Editing a nanobody against TusD

The target is TusD, a subunit of a bacterial sulfurtransferase complex. Each effect reported here comes from rating a modelled interface, so structures and outcomes alike are computed, not measured.

Target sequence: MRLTILVQCPPQAYSDSLNALNFSAAALKRGHSIDKVFFYGDGVYTAGAQTAAAQDDKSVSELWQNFIEENSIDALVCISSATQRGIIDDERFSRTNTNNMTCLPCYRIAGLGELIDAYQQGHRLIQFH

Starting nanobody: DVQLVESGGGLVQPGGSLRLSCAASGRTFRYYTFGWFRQAPGKEREFVVAIAFSGKTDDAVSLEGRFTISRDNAKNTVYLQINSLRPEDTAVYYCASSRGGISTSRPDPDGYAYWGQGTLVTVSS

Predicted complex (target, then binder):
Amino acid sequence: MRLTILVQCPPQAYSDSLNALNFSAAALKRGHSIDKVFFYGDGVYTAGAQTAAAQDDKSVSELWQNFIEENSIDALVCISSATQRGIIDDERFSRTNTNNMTCLPCYRIAGLGELIDAYQQGHRLIQFH
Amino acid sequence: DVQLVESGGGLVQPGGSLRLSCAASGRTFRYYTFGWFRQAPGKEREFVVAIAFSGKTDDAVSLEGRFTISRDNAKNTVYLQINSLRPEDTAVYYCASSRGGISTSRPDPDGYAYWGQGTLVTVSS
């Protein structure tokens, strides 16, 4: 089964975000495929470099980063949600000198078109709030 | 930030083989997916194959079995091995890259932030 995972919950909502991560990891172990993980709303903070470094112990953001890197997950960050929250990537906004949060390099910023395409391709969409 | 330089193109006979290289410089090679595209004269760019940072690949179904991508992270280089060349394979071959993993979105050229200049492959008829 081909899955696309939608994550709206922020990394500070540990239980909800960890549930999404654990579901994703279990799906891979059971032989399903994860095509995309799409972070939107407050979920975009999961991809922020300052969020990943904000705690002394392993954060949910760090666990997501490890999962994405280990499995070559196509991890997307909603462009409108990211813009509203000051999350940028160097590839699109390299000339900014603001105090914006830099998107971790294993993520890419993308629009809702990617999600619509996944739906039209018949992916199973699983949403976590 | 990322610069891509293709090499290895040239004139080959039908049935021959060719190995293209894409040297990447700049940002961390580790987190990037690389794709190969090609463009024949008068046609739009066509997806050939992509490789993610884990080595996971995705290739165009119509080119099945003749095009093999690989990456050498120590040399920051991606390769395209082309076997059983045909006149229809004549095109400029482009290396492209962006961060992120591999998915059904990777055939879309709009998803790639960085592009090389291309290297010409000509298969004599």
């Amino acid at each position: 089964m081909r899955l696309t995972i939608l994550v709206q919950c922020p990394p500070q909502a540990y239980s909800d975000s960890l549930n999404a991560l654990n579901f994703s990891a279990a799906a891979l172990k059971r032989g399903h495929s994860i095509d995309k993980v799409f972070f939107y709303g407050d979920g975009v903070y999961t991809a922020g470099a300052q969020t990943a470094a904000a705690q002394d112990d392993k954060s949910v953001s760090e666990l997501w980063q490890n999962f994405i890197e280990e499995n070559s997950i196509d991890a997307l960050v909603c462009i409108s949600s990211a813009t509203q929250r000051g999350i940028i990537d160097d590839e699109r906004f390299s000339r900014t000198n603001t105090n914006n949060m830099t998107c971790l390099p294993c993520y890419r910023i993308a629009g809702l078109g990617e999600l619509i395409d996944a739906y039209q391709q018949g992916h199973r969409l699983i949403q976590f709030h | 930030d990322v610069q891509l330089v293709e090499s290895g193109g040239g004139l080959v006979q039908p049935g021959g083989s060719l190995r293209l290289s894409c040297a990447a410089s700049g940002r961390t090679f580790r987190y990037y997916t690389f794709g190969w595209f090609r463009q024949a004269p008068g046609k739009e760019r066509e997806f050939v194959v992509a490789i993610a940072f884990s080595g996971k690949t995705d290739d165009a179904v119509s080119l099945e079995g003749r095009f093999t991508i690989s990456r050498d992270n120590a040399k920051n280089t991606v390769y395209l091995q082309i076997n059983s060349l045909r006149p229809e394979d004549t095109a400029v071959y482009y290396c492209a890259s962006s961060r992120g993993g591999i998915s059904t979105s990777r055939p879309d050229p709009d998803g790639y932030a960085y592009w090389g200049q291309g290297t010409l492959v000509t298969v004599s008829s």

Numbering runs sequentially along each chain, without an antibody scheme. Residues belong to the binder unless marked as the target's.

The starting design sits on a largely acidic surface. In CDR1, Y31 rests on target E69, P105 and C106, while R27 and Y32 reach target D90 and E91. In CDR2, F53 and S54 meet target S72. CDR3 runs from R99, paired with target E91, through backbone hydrogen bonds with target S72 and I73, to S103 and T104 beside target D35. Each mutant is made from, and compared with, the template, meaning the best design so far.

1. Y31R+R99Y replaces the ring lying on target E69, P105 and C106, and the arginine that forms a salt bridge with target E91. Computed binding goes down sharply, and no reliable pose emerges. Exchanging ring and charge probably leaves each site with unsuitable chemistry, though either edit could be responsible.

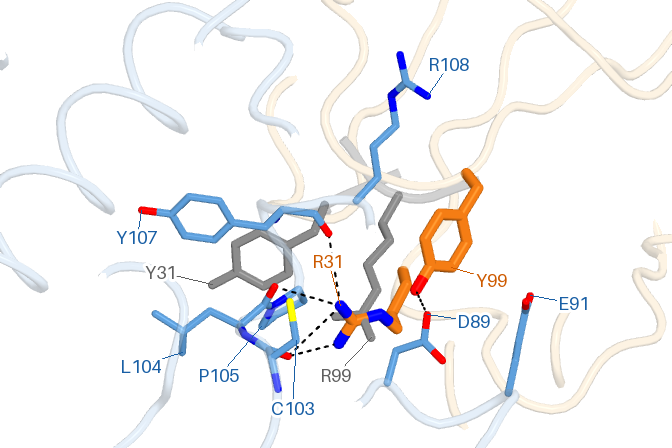
R99Y and Y31R near target D89, E91 and P105, with old side chains gray, new ones orange and target residues blue. In every panel, a dashed line is a polar contact in that particular model; the text goes by what most predictions agree on, which may be fewer bonds.

2. G100V+S103T alters a glycine that grazes target D74 and C106, and a serine that hydrogen-bonds to target D74 and lies against target D35 and K36. The mutant scores far below the template and cannot be placed with confidence. Both new side chains branch near the backbone, which may crowd CDR3.

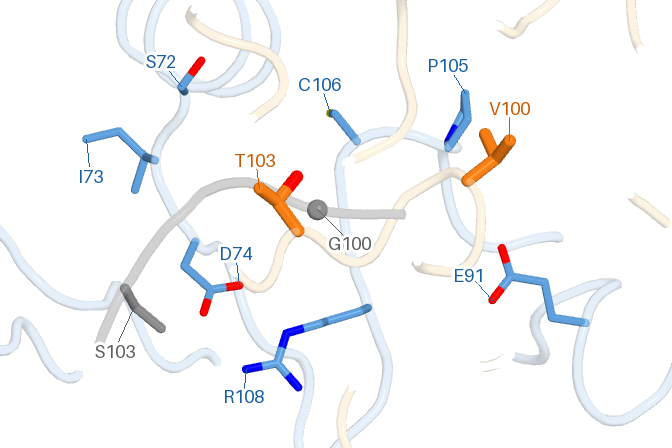
S103T and G100V laid onto the template's pose, near target D74, C106 and R108.

3. S54N+T104A changes a serine hydrogen-bonded to target S72 and a threonine hydrogen-bonded to target D35, K36 and Q121. Predicted affinity increases, and this becomes the template. N54 keeps the bonds to target S72, packs against it and also reaches the backbone of target E70. A104 gives up the side-chain bonds but still touches target R2 and holds target D35 through its backbone. The longer reach of the amide plausibly helps, while the threonine hydroxyl seems dispensable.

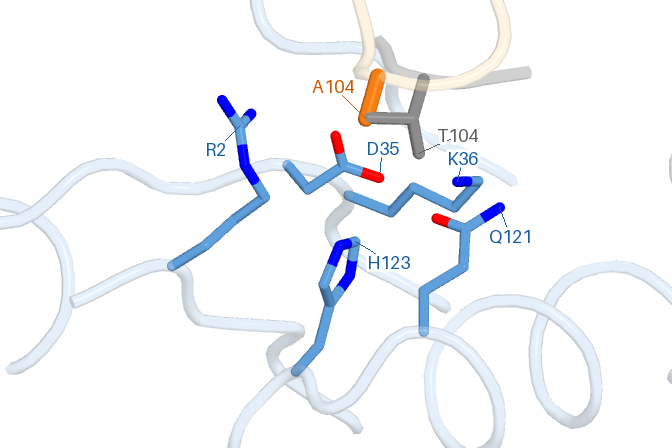
T104A beside target R2, D35, K36 and Q121.

4. G101S+Y114Q edits a glycine whose backbone now bonds to target D74, and a tyrosine that only brushes target E91. The mutant ranks much lower, with its placement uncertain. The loop may need glycine's flexibility, or the tyrosine may support its shape.

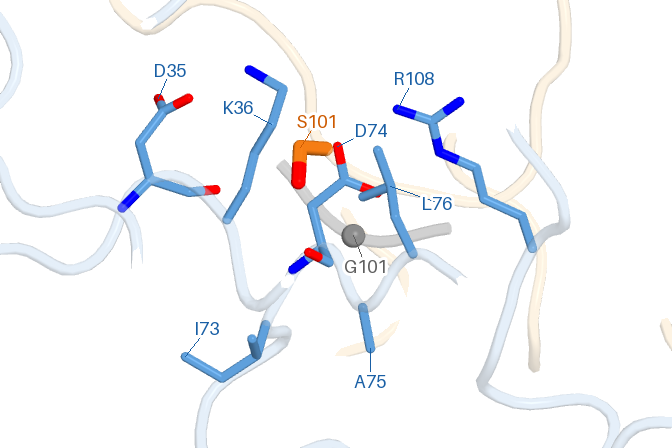
G101S laid onto the template's pose, near target I73, D74 and R108.

5. F53K+G100Y replaces the ring covering target I68, E69 and S72, along with the glycine close to target D74 and R108. The pair is predicted to destabilize the complex severely, leaving no dependable model of it. Lysine might seem suited to an acidic neighbour, but it lacks a flat packing face, and tyrosine may not fit at 100.

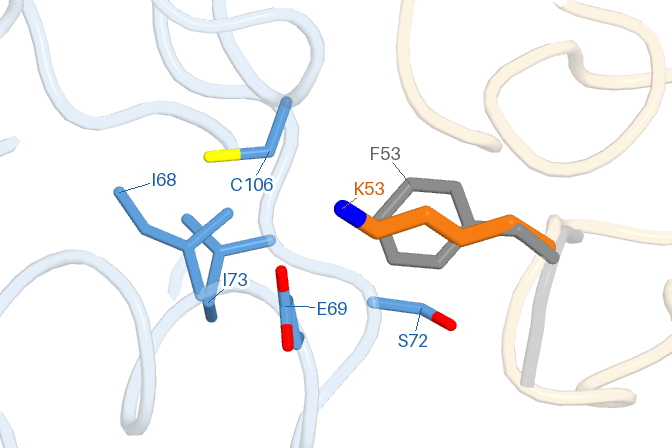
F53K laid onto the template's pose, near target I68, E69 and S72.

6. A52L+N54S enlarges an alanine at the edge of target S72 and reverts the asparagine that bonds to target E70 and S72. Computed binding goes down. L52 packs against target S72, but S54 no longer reaches target E70. The pose shifts, breaking the backbone bonds from G101 to target D74 and from I102 to target S72. The leucine may wedge the binder aside, although the reversion could also contribute.

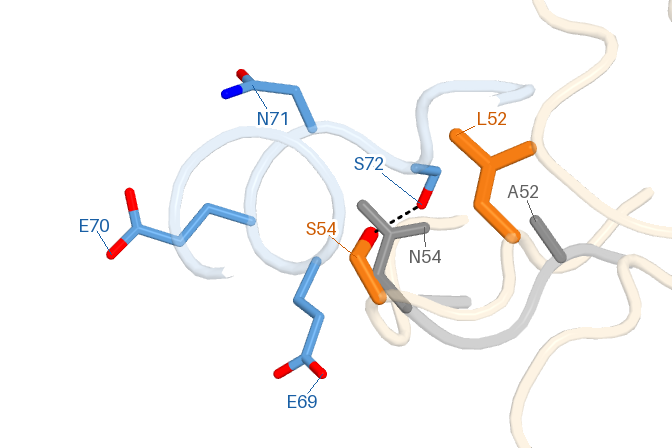
N54S and A52L beside target E70, N71 and S72.

7. Y31L+R99Q removes a tyrosine that packs against and now hydrogen-bonds to target E69, and an arginine now paired with target D89. Predicted affinity decreases steeply, and the pose is unresolved. Leucine is hydrophobic but has no hydroxyl, and glutamine is polar but uncharged, so each probably does only part of the old job.

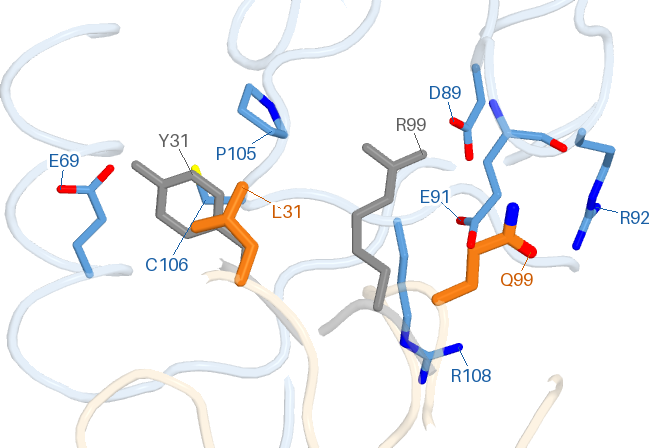
Y31L and R99Q laid onto the template's pose, near target E69, D89 and P105.

8. Y31S+R106K shrinks the tyrosine on target E69, P105 and C106, and changes an arginine close to the like-charged target R108. This mutant scores far lower and finds no convincing fit. Lysine preserves the charge, so the lost ring is the likelier cause: serine's hydroxyl has neither the reach nor the surface to replace it.

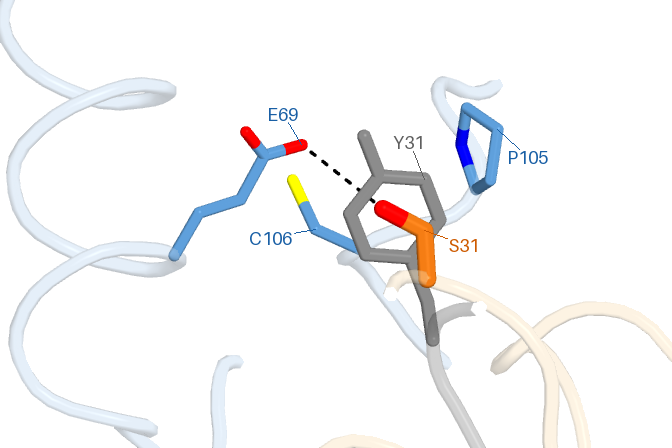
Y31S beside target E69, P105 and C106.

9. S105R+D108R changes a serine in faint contact with target K36 and E114, and an aspartate with no lasting target contact. The mutant ranks higher and is carried forward. R105 lies against target E114 and forms a salt bridge with target D117, while the binder's R108 skims target D117 and Q121. R99 also gains contacts with target E91 and R108. Adding positive charge and removing negative charge probably suits this acidic patch.

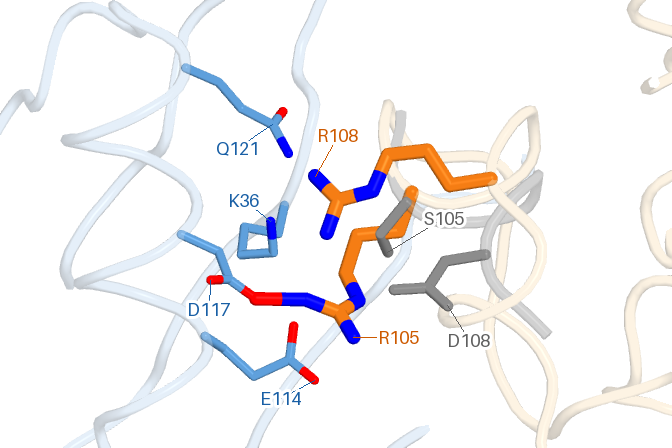
S105R and D108R near target E114, D117 and Q121.

10. A104R+R105F replaces the alanine against target R2 and D35, and the arginine paired with target D117. Computed binding goes down a long way. Neither new residue keeps a steady contact, Y32 loses its bond to target E91, and R99 loses its salt bridges with target D89 and D90. Arginine at 104 may be repelled by target R2, and phenylalanine cannot pair with an acid.

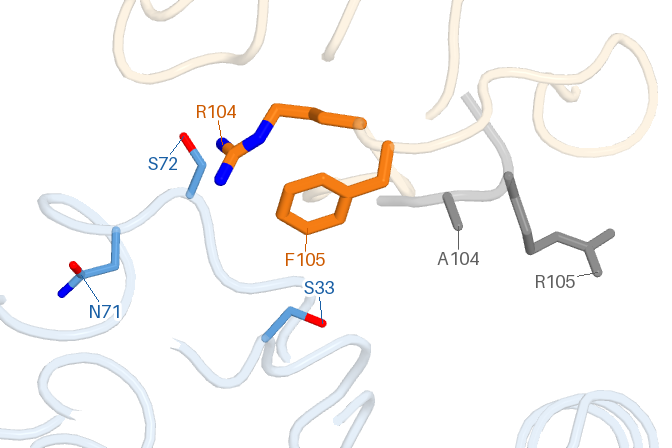
A104R and R105F near target S33, N71 and S72, with the old binder laid onto the new pose.

11. R30P+N54E alters an arginine that just reaches target E69, and the asparagine bonded to target E70 and S72. The edits are predicted to destabilize the complex greatly, and no trustworthy pose remains. Glutamate cannot donate asparagine's hydrogen bonds and brings negative charge near target acids, while proline may distort CDR1.

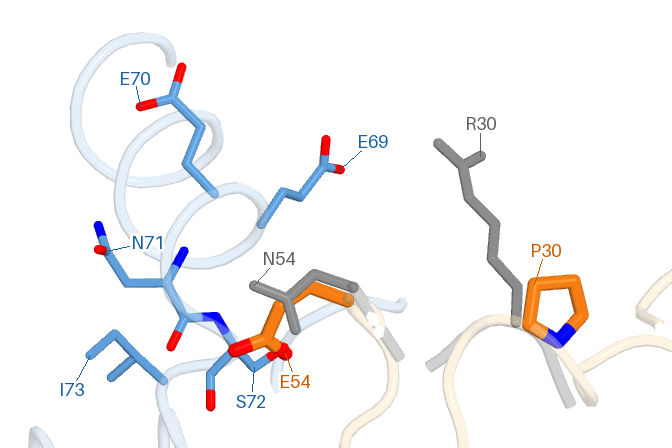
N54E and R30P laid onto the template's pose, near target E69, E70 and S72.

12. R30I+F53A changes that same lightly engaged arginine and the phenylalanine resting on target E69 and S72. The result ranks far below the template, with no settled docking position. Lost ring packing would explain both this and mutant 5, but a role for the charge of R30 cannot be excluded.

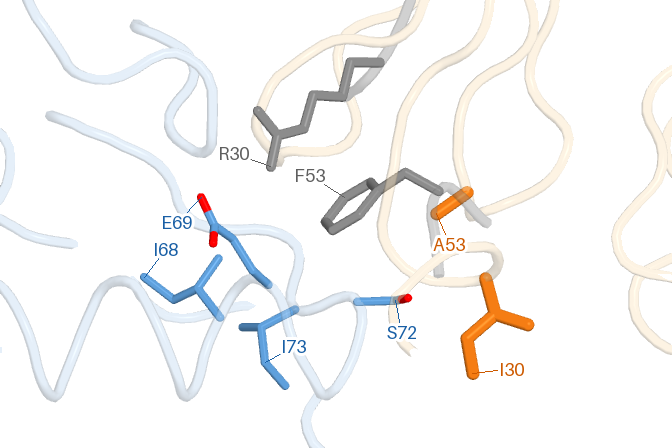
F53A and R30I near target I68, E69 and S72.

13. R27G+G100R removes an arginine now salt-bridged to target E91 and puts one at the glycine near target D74 and R108. Predicted affinity decreases drastically, and the binder's position is unclear. A charge pair is sacrificed, and the new arginine may lack room or be repelled by target R108.

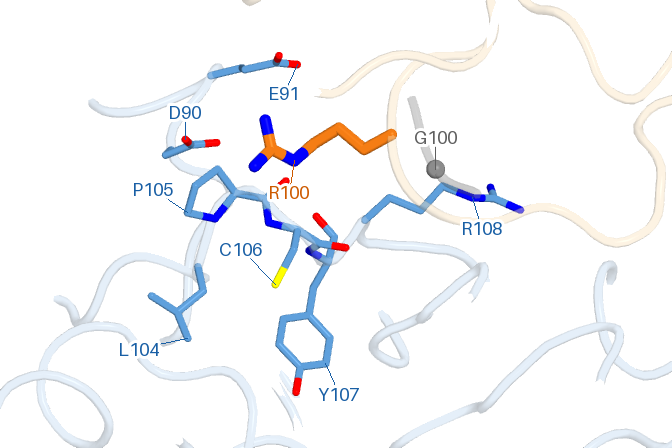
G100R laid onto the template's pose, near target E91, P105 and R108.

14. R27D+G100D puts acids in place of the same two residues, the partner of target E91 and the neighbour of target D74 and R108. It scores far below the template and yields no credible pose. Aspartate at 27 would likely repel target E91. With neither charge succeeding at 100, space may be the constraint there.

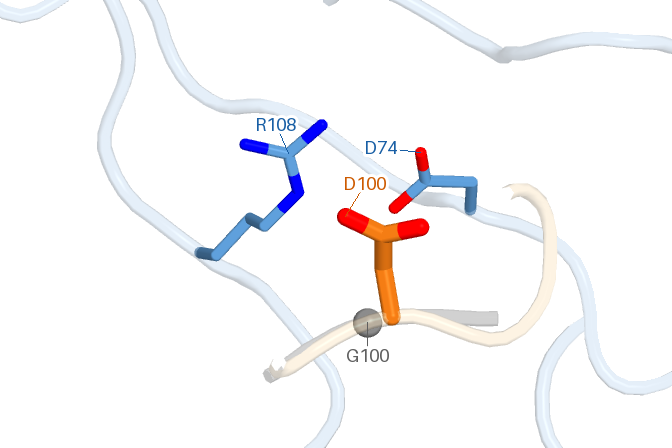
G100D laid onto the template's pose, near target D74 and R108.

15. S103G+R106H trims a serine lying against target D35 and D74, and replaces the arginine near target R108. Computed binding goes up, making this the new template. G103 only grazes target D35, and H106 has no steady contact. R105 now pairs with target D74, though this brings it near target R108. The R27 salt bridge and backbone bonds from R99 and G101 are lost, so the contacts do not fully explain the gain. A more flexible loop and a mostly neutral residue at 106 may both help.

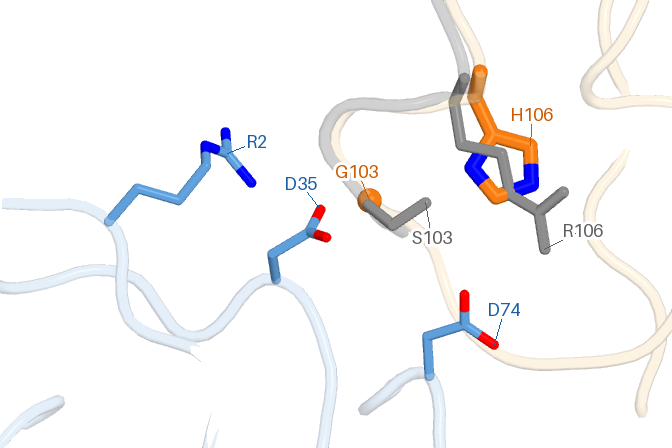
S103G and R106H near target R2, D35 and D74.

16. Y31W+G100A enlarges the ring on target E69, P105 and C106, and adds a methyl group to the glycine by target D74 and R108. The mutant ranks much lower, and its pose is in doubt. Tryptophan lacks tyrosine's hydroxyl and shape, and even alanine may be too much at 100. The two effects cannot be separated.

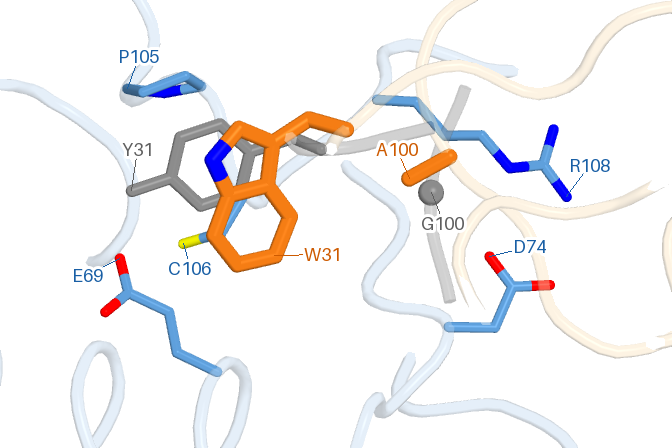
Y31W and G100A near target E69, D74, P105 and C106.

17. A52V+R105M changes the alanine bordering target S72 and the arginine paired with target D74. Predicted affinity decreases greatly. V52 still only brushes target S72, and M105 makes no lasting contact. G101 and G103 gain backbone bonds, but F53 leaves target S72, and N54 loses its bond to target E70 and its backbone bond to target S72. Lost charge at 105 and crowding at 52 are both plausible causes.

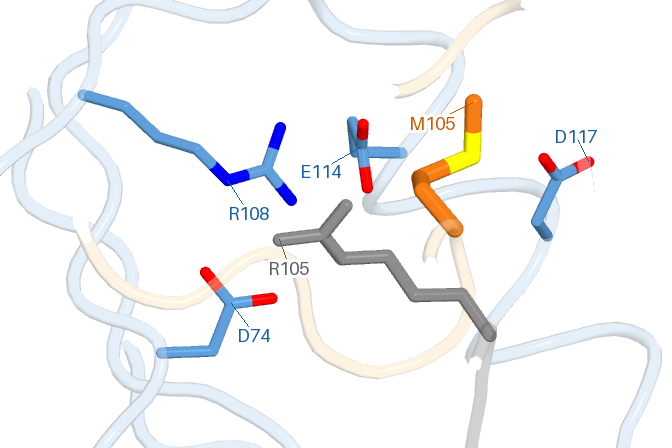
R105M near target D74, R108, E114 and D117.

The best design is mutant 15, carrying S54N+S103G+T104A+S105R+R106H+D108R. It ranks far higher than the start and has a confidently predicted interface, in which the binder's R108 forms a salt bridge with target D117.

Final nanobody: DVQLVESGGGLVQPGGSLRLSCAASGRTFRYYTFGWFRQAPGKEREFVVAIAFNGKTDDAVSLEGRFTISRDNAKNTVYLQINSLRPEDTAVYYCASSRGGIGARHPRPDGYAYWGQGTLVTVSS

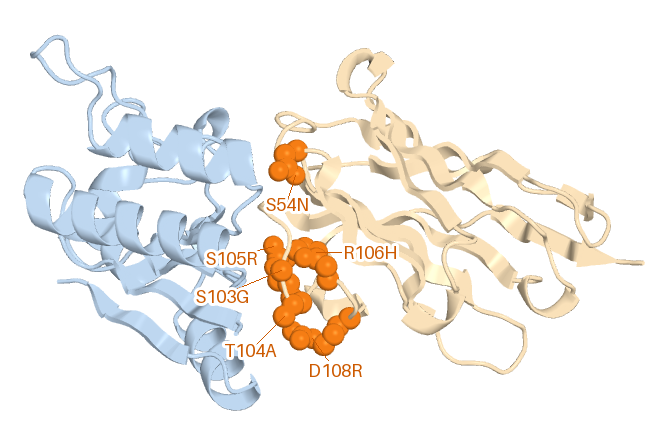
The final complex, with the target pale blue, the binder pale orange and side chains that differ from the start as orange spheres.

The predictions favor a binder that meets this target's acids with arginines: R99 for target D89, D90 and E91, R105 for target D74, and R108 for target D117, with R27 and Y32 also bonding to target E91. They favor aromatic packing around target E69, from tyrosine at 31 and phenylalanine at 53, and a neutral amide at 54 for target E70 and S72. Residues at 100, 101, 103 and 104 are best kept small, probably so that the CDR3 backbone can bond to target S72 and D35.

The models disfavor any side chain at 100, more bulk at 52, acids at 27 or 54, hydrophobic residues at 105, and replacement of Y31, F53 or R99. Because the edits all came in pairs, these preferences for individual positions remain inferences.